Redesigning a nanobody against a bacterial helix-turn-helix domain

The starting design was a 119-residue nanobody set against a bacterial DNA binding HTH domain-containing protein, whose sequence here may be just one domain. All structures and binding effects below were predicted by computation, and none was measured. Numbering runs sequentially along each chain, without an antibody scheme.

Target: MLAEGRSGISSGPLDDIPAMDTVISDHIRRVLGFTKGRVHGKCGAADILRMNPSTLRYRMDKLGLTYGKNYRK

Starting design: QVKLEESGGGLVQAGRSLRLSCAASEHLSSILLMGWFRQAPGKERESVAVIRIGGGSTSYADSVKGRFTISRDNAKKTLYLQMNSLKPEDTAVYYCAALSRPPGSGPSWGQGTQVTVSS

In silico complex, binder last:
């Protein structure tokens, strides 16, 4: 069975309140898709998300997200 | 899913200017981010400029800052890249990209437009 359980959950706001980590993961993943996994530098994911690159990497590591050289999408 | 079509590429002498256009199939209010990327032969695709559609704030790669300007026209559903003081190093295929508001899927890309800068 497919375990790609990261549906981009945008359920109705009153019917289903997703976990904070799910919302944060989806937000970051969409931006990583746009930057093709690039995190640092101008036009990188951290720049777009207005975050320090080291802080963003730490959060992505805790959330199990792939970025940088290991990014495939 | 938004469809994107780039135009405006061509052959141009170094030091001259060129403006790229990217026509979107939908009103830009449905889009969070738009940007221009480029890919030179034998190199990976790289970011050139990004604009946050809602607030209009922009970011530029260091290699183009001060020479290139990203902008958009909401009424025409079009993203622009004004490229001034072109250098041979700017030679690449230029791609328009957009990230739509949820529940849309991942980013959309155009087919690209070739820019060739001769010395």
């Amino acid at each position: 069975m497919l375990a790609e359980g990261r549906s981009g959950i945008s359920s109705g706001p009153l019917d289903d309140i997703p976990a904070m980590d799910t919302v944060i993961s989806d937000h970051i993943r969409r931006v990583l898709g746009f930057t093709k996994g690039r995190v640092h530098g101008k036009c990188g994911a951290a720049d777009i998300l207005r975050m320090n690159p080291s802080t963003l990497r730490y959060r992505m590591d805790k959330l199990g997200l792939t970025y940088g050289k290991n990014y495939r999408k | 899913q938004v469809k994107l079509e780039e135009s405006g590429g061509g052959l141009v002498q170094a030091g001259r200017s060129l403006r790229l256009s990217c026509a979107a199939s939908e009103h830009l209010s449905s889009i969070l981010l738009m940007g221009w990327f480029r890919q030179a032969p034998g190199k990976e695709r790289e970011s050139v400029a990004v604009i946050r559609i809602g607030g209009g704030s922009t970011s530029y790669a260091d290699s183009v800052k001060g020479r290139f300007t990203i902008s958009r026209d909401n009424a025409k559903k079009t993203l622009y890249l004004q490229m001034n003081s072109l250098k041979p190093e700017d030679t690449a295929v230029y791609y328009c990209a957009a990230l739509s508001r949820p529940p849309g899927s991942g980013p959309s890309w155009g087919q690209g437009t070739q820019v060739t800068v001769s010395s």

The binder's Leu33, Phe37, Val50, Ala97 and Pro107 gathered around the target's helical Phe34, with Leu33 and Val50 also touching target Ile48. In CDR2, Arg52, Ser57 and Ser59 hydrogen-bonded to the target's stretch from Asp47 to Arg50, while the CDR3 backbone bonded to target Arg30. Each step was compared with the best design so far, called the reference.

If L33Y, G54A and P107A were made together, binding would probably be compromised. Leu33 had rested on the target's Phe34 and Ile48, Pro107 on its Gly33 and Phe34, while Gly54 had no lasting contact. The variant could not be placed reliably. A bulkier residue at 33 or the lost proline ring might have disturbed the fit, but the effects could not be separated.

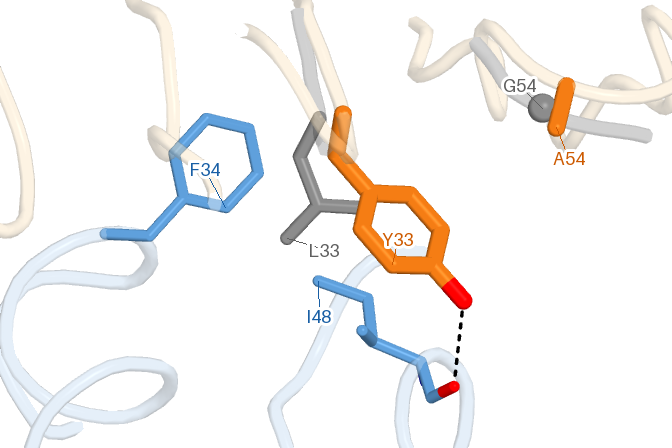
L33Y and G54A near target Phe34 and Ile48, with old side chains gray, new ones orange and target residues blue. Dashes in these pictures mark polar contacts in a single prediction; the description keeps to bonds found in a majority of the models.

Predicted affinity following M34W, G35V and S57W fell far below the reference's. The binder's Met34 and Gly35 had only grazed target Phe34, and Ser57 had hydrogen-bonded to target Arg50. No dependable binding mode emerged. Every replacement added bulk, so crowding was a plausible cause.

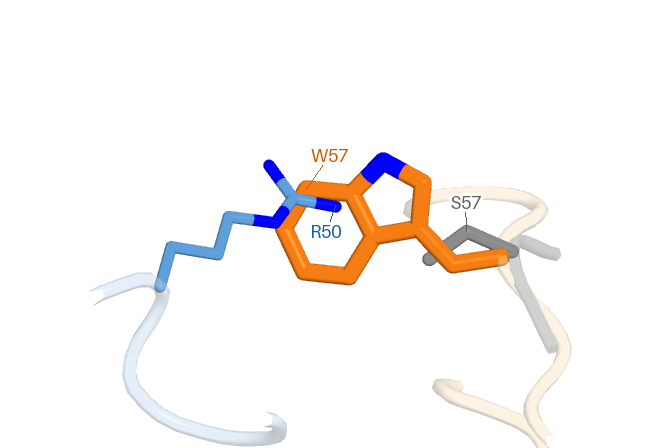
S57W beside target Arg50, with the variant overlaid on the earlier pose.

All told, the G55D and P102R variant was predicted to bind more strongly. Gly55 had made no stable contact, whereas Asp55 formed a salt bridge with target Arg50. Pro102 had leaned on target Arg30, and Arg102 bonded to it through the backbone. Binder Ser105 gained a hydrogen bond to Arg30, and Gly104 lost its own. The new charge pair was an appealing explanation, though neither replacement was tried alone. Both entered the reference.

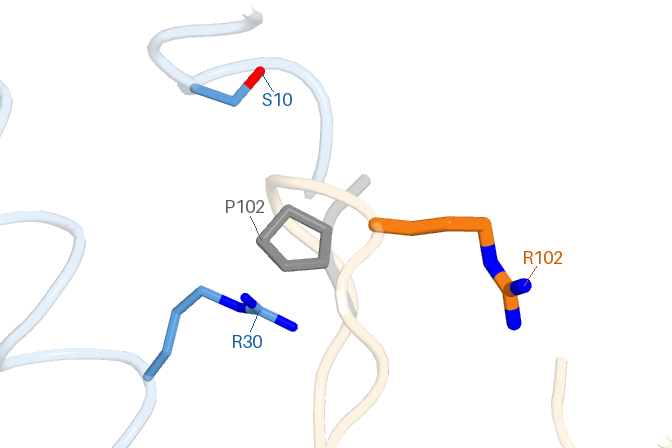
P102R with target Ser10 and Arg30.

For the R101K and S105G variant, expected binding was on par with the reference's. Lys101, like the arginine before it, merely brushed target Arg30. Gly105 gave up the serine's hydrogen bonds to that residue, which suggested they were dispensable. The reference stayed as it was.

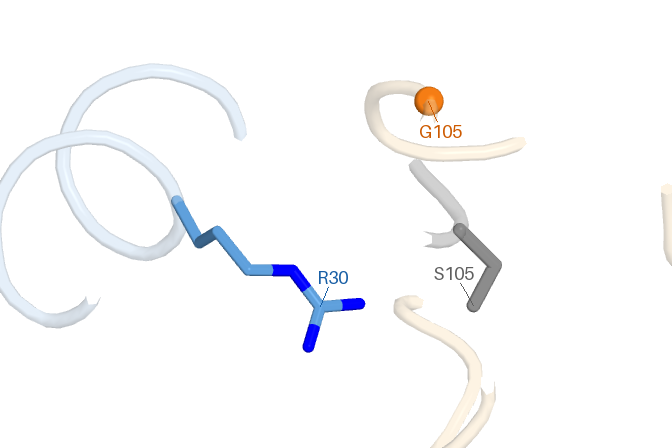
S105G beside target Arg30.

With S57A and S105T, binding would probably be left about the same. Ala57 lacked the hydroxyl that had bonded to target Arg50, while Thr105 kept the serine's bonds to target Arg30. Binder Ser59 gained a bond to the backbone of target Cys43, and Arg52 lost one to that of target Asp47. Ser57 thus seemed inessential, but neither replacement was retained.

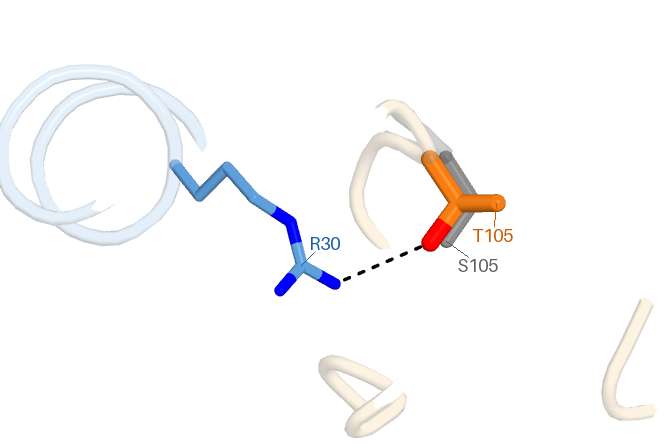
S105T beside target Arg30.

Modelled affinity after L33F, S59N and P103M dropped sharply. Leu33 had touched the target's Phe34 and Ile48, Ser59 had bonded to its Asp47, and Pro103 had no consistent partner. The new complex was too uncertain to interpret. An aromatic ring at 33 was again a suspect, though again one of several.

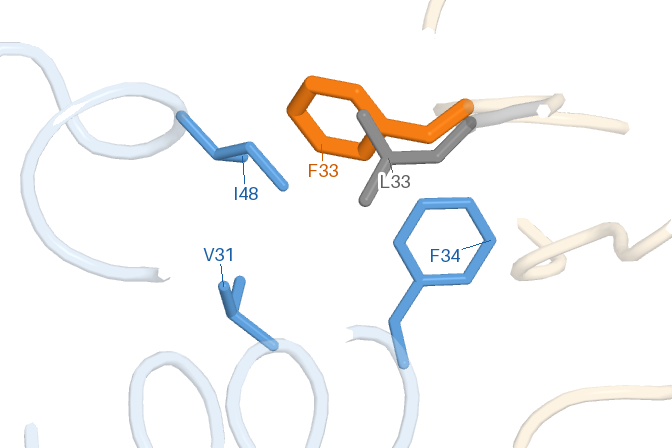
L33F among target Val31, Phe34 and Ile48.

Overall, the P103I variant was computed to bind about as well as the reference. Isoleucine just reached target Arg30, where proline had made no regular contact. The position appeared to lie at the interface's edge, and proline stayed.

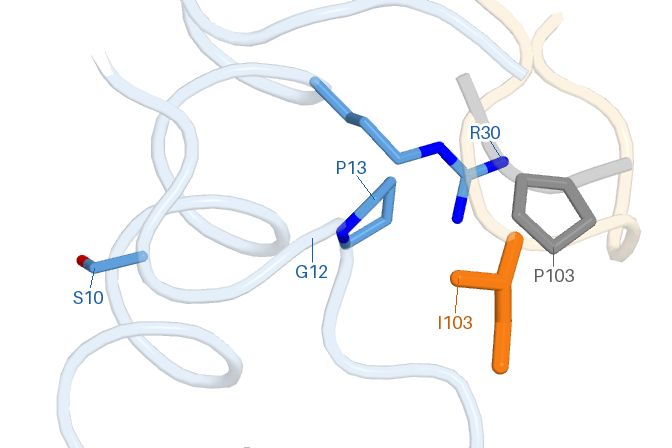
P103I with target Ser10, Gly12, Pro13 and Arg30.

For the L33R variant, binding was expected to be much weaker than the reference's. Leucine had sat against the target's Phe34 and Ile48, and with arginine no trustworthy arrangement was found. This lone replacement showed that position 33 mattered. Burying a charge among nonpolar side chains is costly, which likely explained the loss.

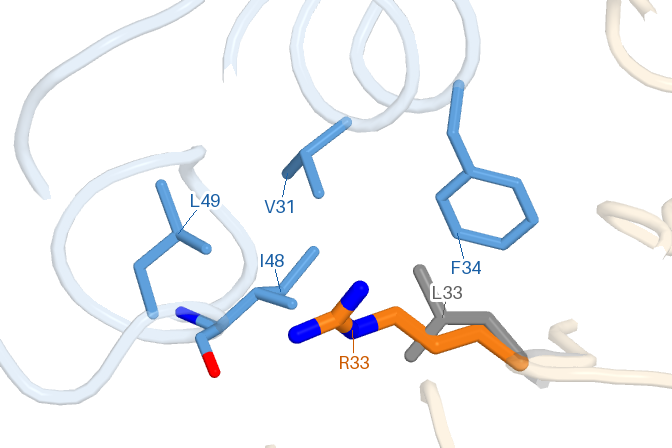
L33R near target Val31, Phe34, Ile48 and Leu49, with the variant overlaid on the earlier pose.

If R52K were made, binding would probably suffer. Arg52 had bonded to the backbone of the target's Asp47 and Ile48 and lain against its Ile48 and Arg50. Lysine kept the Ile48 contacts and the nearby like charge, but lost the Asp47 bond and the packing on Arg50. Binder Val50 also lost touch with Ile48, and Ser57 its bond to Arg50. Charge alone seemed insufficient: arginine's broad, flat guanidinium group can bridge neighboring carbonyls in a way lysine cannot easily copy.

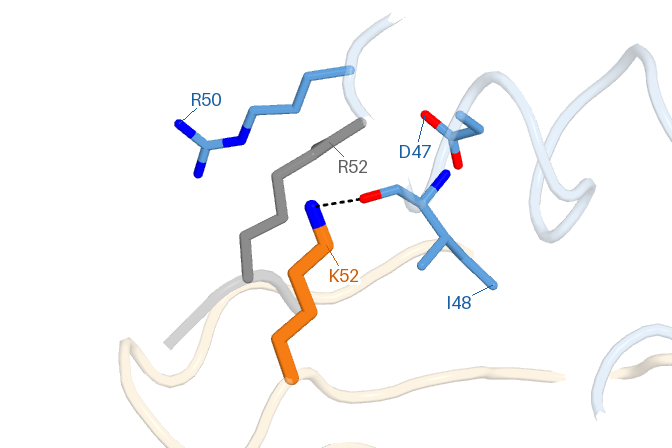
R52K with target Asp47, Ile48 and Arg50.

Computed affinity following V50A, D55E and R101Y decreased. Val50 had fitted against the target's Phe34, Cys43 and Ile48, but alanine scarcely reached Phe34 and Cys43 and missed Ile48. Glu55 preserved the salt bridge to target Arg50, and Tyr101 remained marginal to target Arg30. Lost nonpolar packing was the likeliest cause, though it was not isolated.

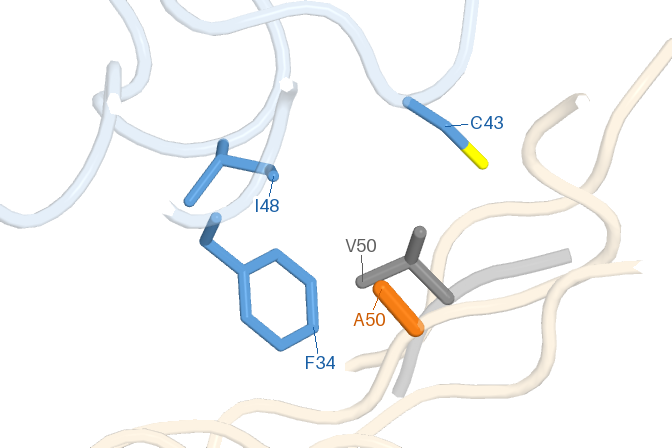
V50A with target Phe34, Cys43 and Ile48.

Taken together, L33I, G35I and A98W gave a variant predicted to bind far more weakly. Leu33 had met the target's Phe34 and Ile48, while Gly35 and Ala98 had only skimmed Phe34. The model offered no credible placement. Enlarging small residues so near that ring may have overfilled the site or strained the nanobody's fold.

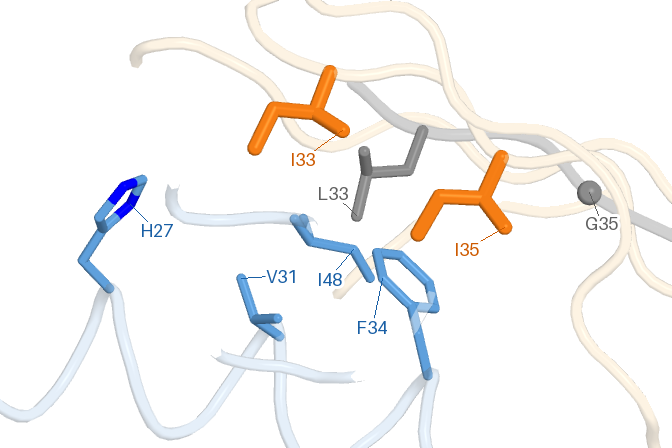
L33I and G35I near target His27, Val31, Phe34 and Ile48.

For the L33F, L99H and S100D variant, expected binding was far below the reference's. Beforehand, Leu33 and Leu99 had both touched target Phe34, Leu99 had also met target Arg30, and the Ser100 backbone had bonded to Arg30. The variant's position was unresolved. It shared L33F with an earlier steep decline, which cast suspicion on phenylalanine without proving anything.

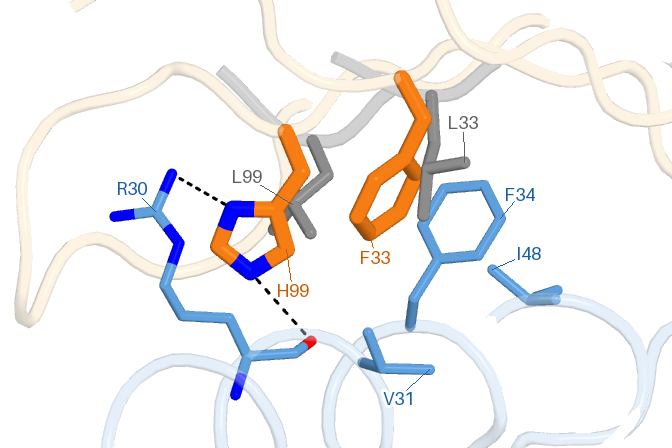
L33F and L99H with target Arg30, Val31, Phe34 and Ile48.

If S59L were made, binding would probably be improved. Serine had hydrogen-bonded to target Asp47, whereas leucine nestled against the target's Cys43, Asp47 and Ile48. Binder Asp62 also came to rest on target Lys42. Extending the nonpolar patch apparently outweighed a bond that water could readily replace. Leu59 joined the reference.

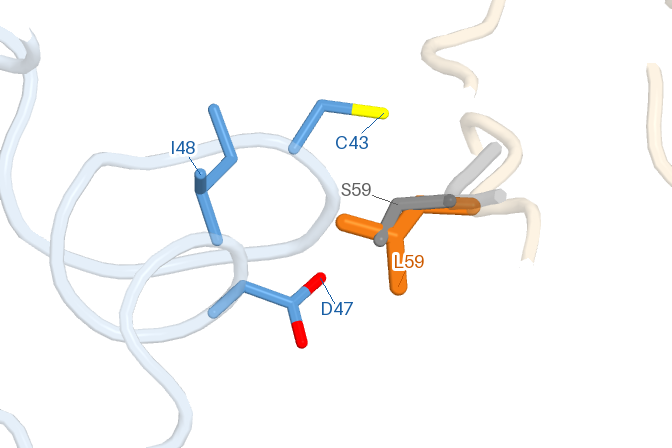
S59L with target Cys43, Asp47 and Ile48.

Predicted affinity after G35S, A97R and L99M declined steeply. Gly35 had been at the fringe of target Phe34, Ala97 directly against it, and Leu99 against target Arg30. No convincing complex resulted. A long, charged arginine beside that ring looked a poor fit, although the other replacements may have contributed.

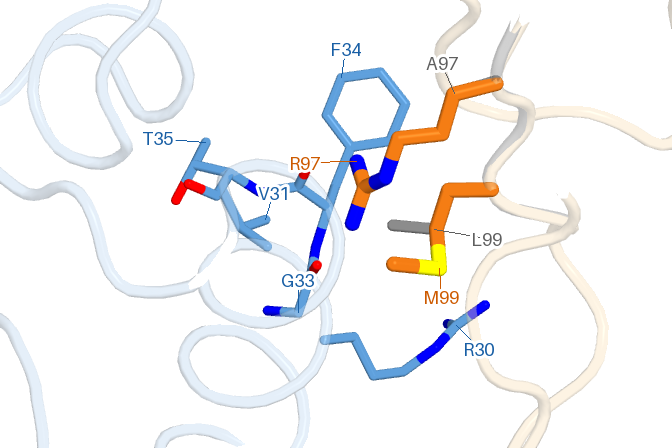
L99M and A97R near target Arg30, Val31, Gly33, Phe34 and Thr35, with the variant overlaid on the earlier pose.

All told, the L99V, G104Y and S105E variant was modelled as binding more strongly. Val99 kept leucine's contact with target Arg30 and also met target Phe34. Gly104 had hardly touched Arg30, but Tyr104 spread across the target's Pro13, Thr22 and Asp26 and made a backbone hydrogen bond to Asp26. Glu105 surrendered the serine's bonds to Arg30 and formed no salt bridge. The surface newly covered by tyrosine plausibly drove the gain, but the replacements came as a set, and all were carried forward.

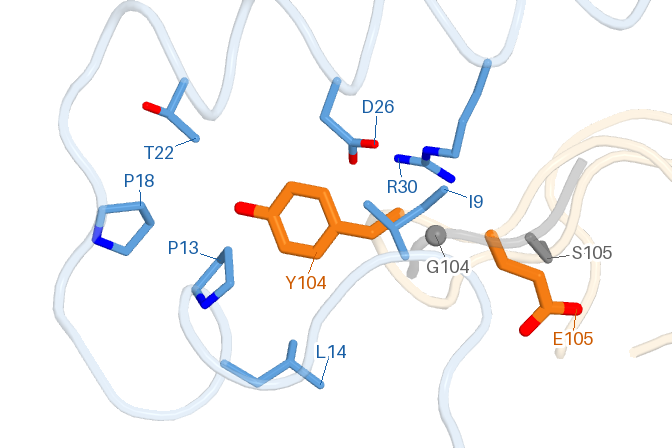
G104Y and S105E with target Ile9, Pro13, Leu14, Pro18, Thr22, Asp26 and Arg30.

For the R52Y, V99Y and Y104W variant, binding was expected to be much weaker than the reference's. Arg52 had gripped the target's backbone at Asp47 and Ile48, Val99 had met its Arg30 and Phe34, and Tyr104 had covered the patch around its Thr22. The variant could not be positioned with confidence. Losing the arginine was a reasonable suspect, given R52K, as was the added bulk.

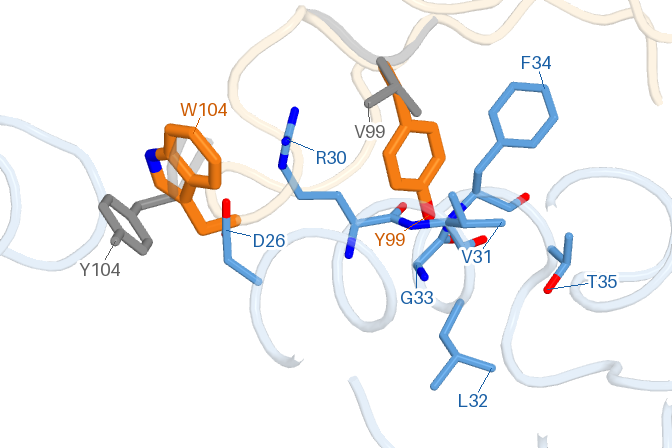
Y104W and V99Y near target Asp26, Arg30, Val31, Leu32, Gly33, Phe34 and Thr35, with the variant overlaid on the earlier pose.

The best design overall carried G55D, S59L, L99V, P102R, G104Y and S105E. It was predicted to bind far better than the starting design, with a confidently modelled interface.

Final design: QVKLEESGGGLVQAGRSLRLSCAASEHLSSILLMGWFRQAPGKERESVAVIRIGDGSTLYADSVKGRFTISRDNAKKTLYLQMNSLKPEDTAVYYCAAVSRRPYEGPSWGQGTQVTVSS

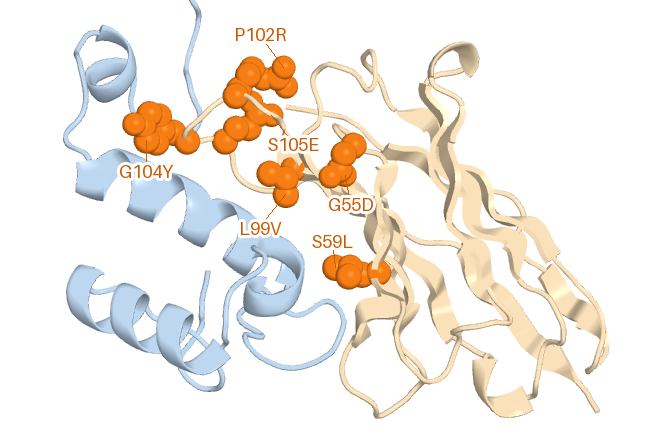
The whole final complex, with the target pale blue, the binder pale orange and side chains that differ from the start as orange spheres.

The predictions favored a snug nonpolar cover for the target's Phe34, Cys43 and Ile48, supplied by binder Leu33, Phe37, Val50, Leu59, Ala97, Val99 and Pro107. Beside it they favored arginine at binder position 52, bonding to the target backbone, and an acidic residue at 55 facing target Arg50. In CDR3 they favored backbone bonds from positions 100 and 102 to target Arg30, and tyrosine at 104 reaching the target's Pro13, Thr22 and Asp26. Binder positions 57, 101, 103 and 105 appeared more tolerant. The clearest things to avoid, each tested alone, were arginine at 33 and lysine at 52. Evidence from combined replacements also argued against shrinking binder Val50, or bringing extra bulk or charge close to target Phe34.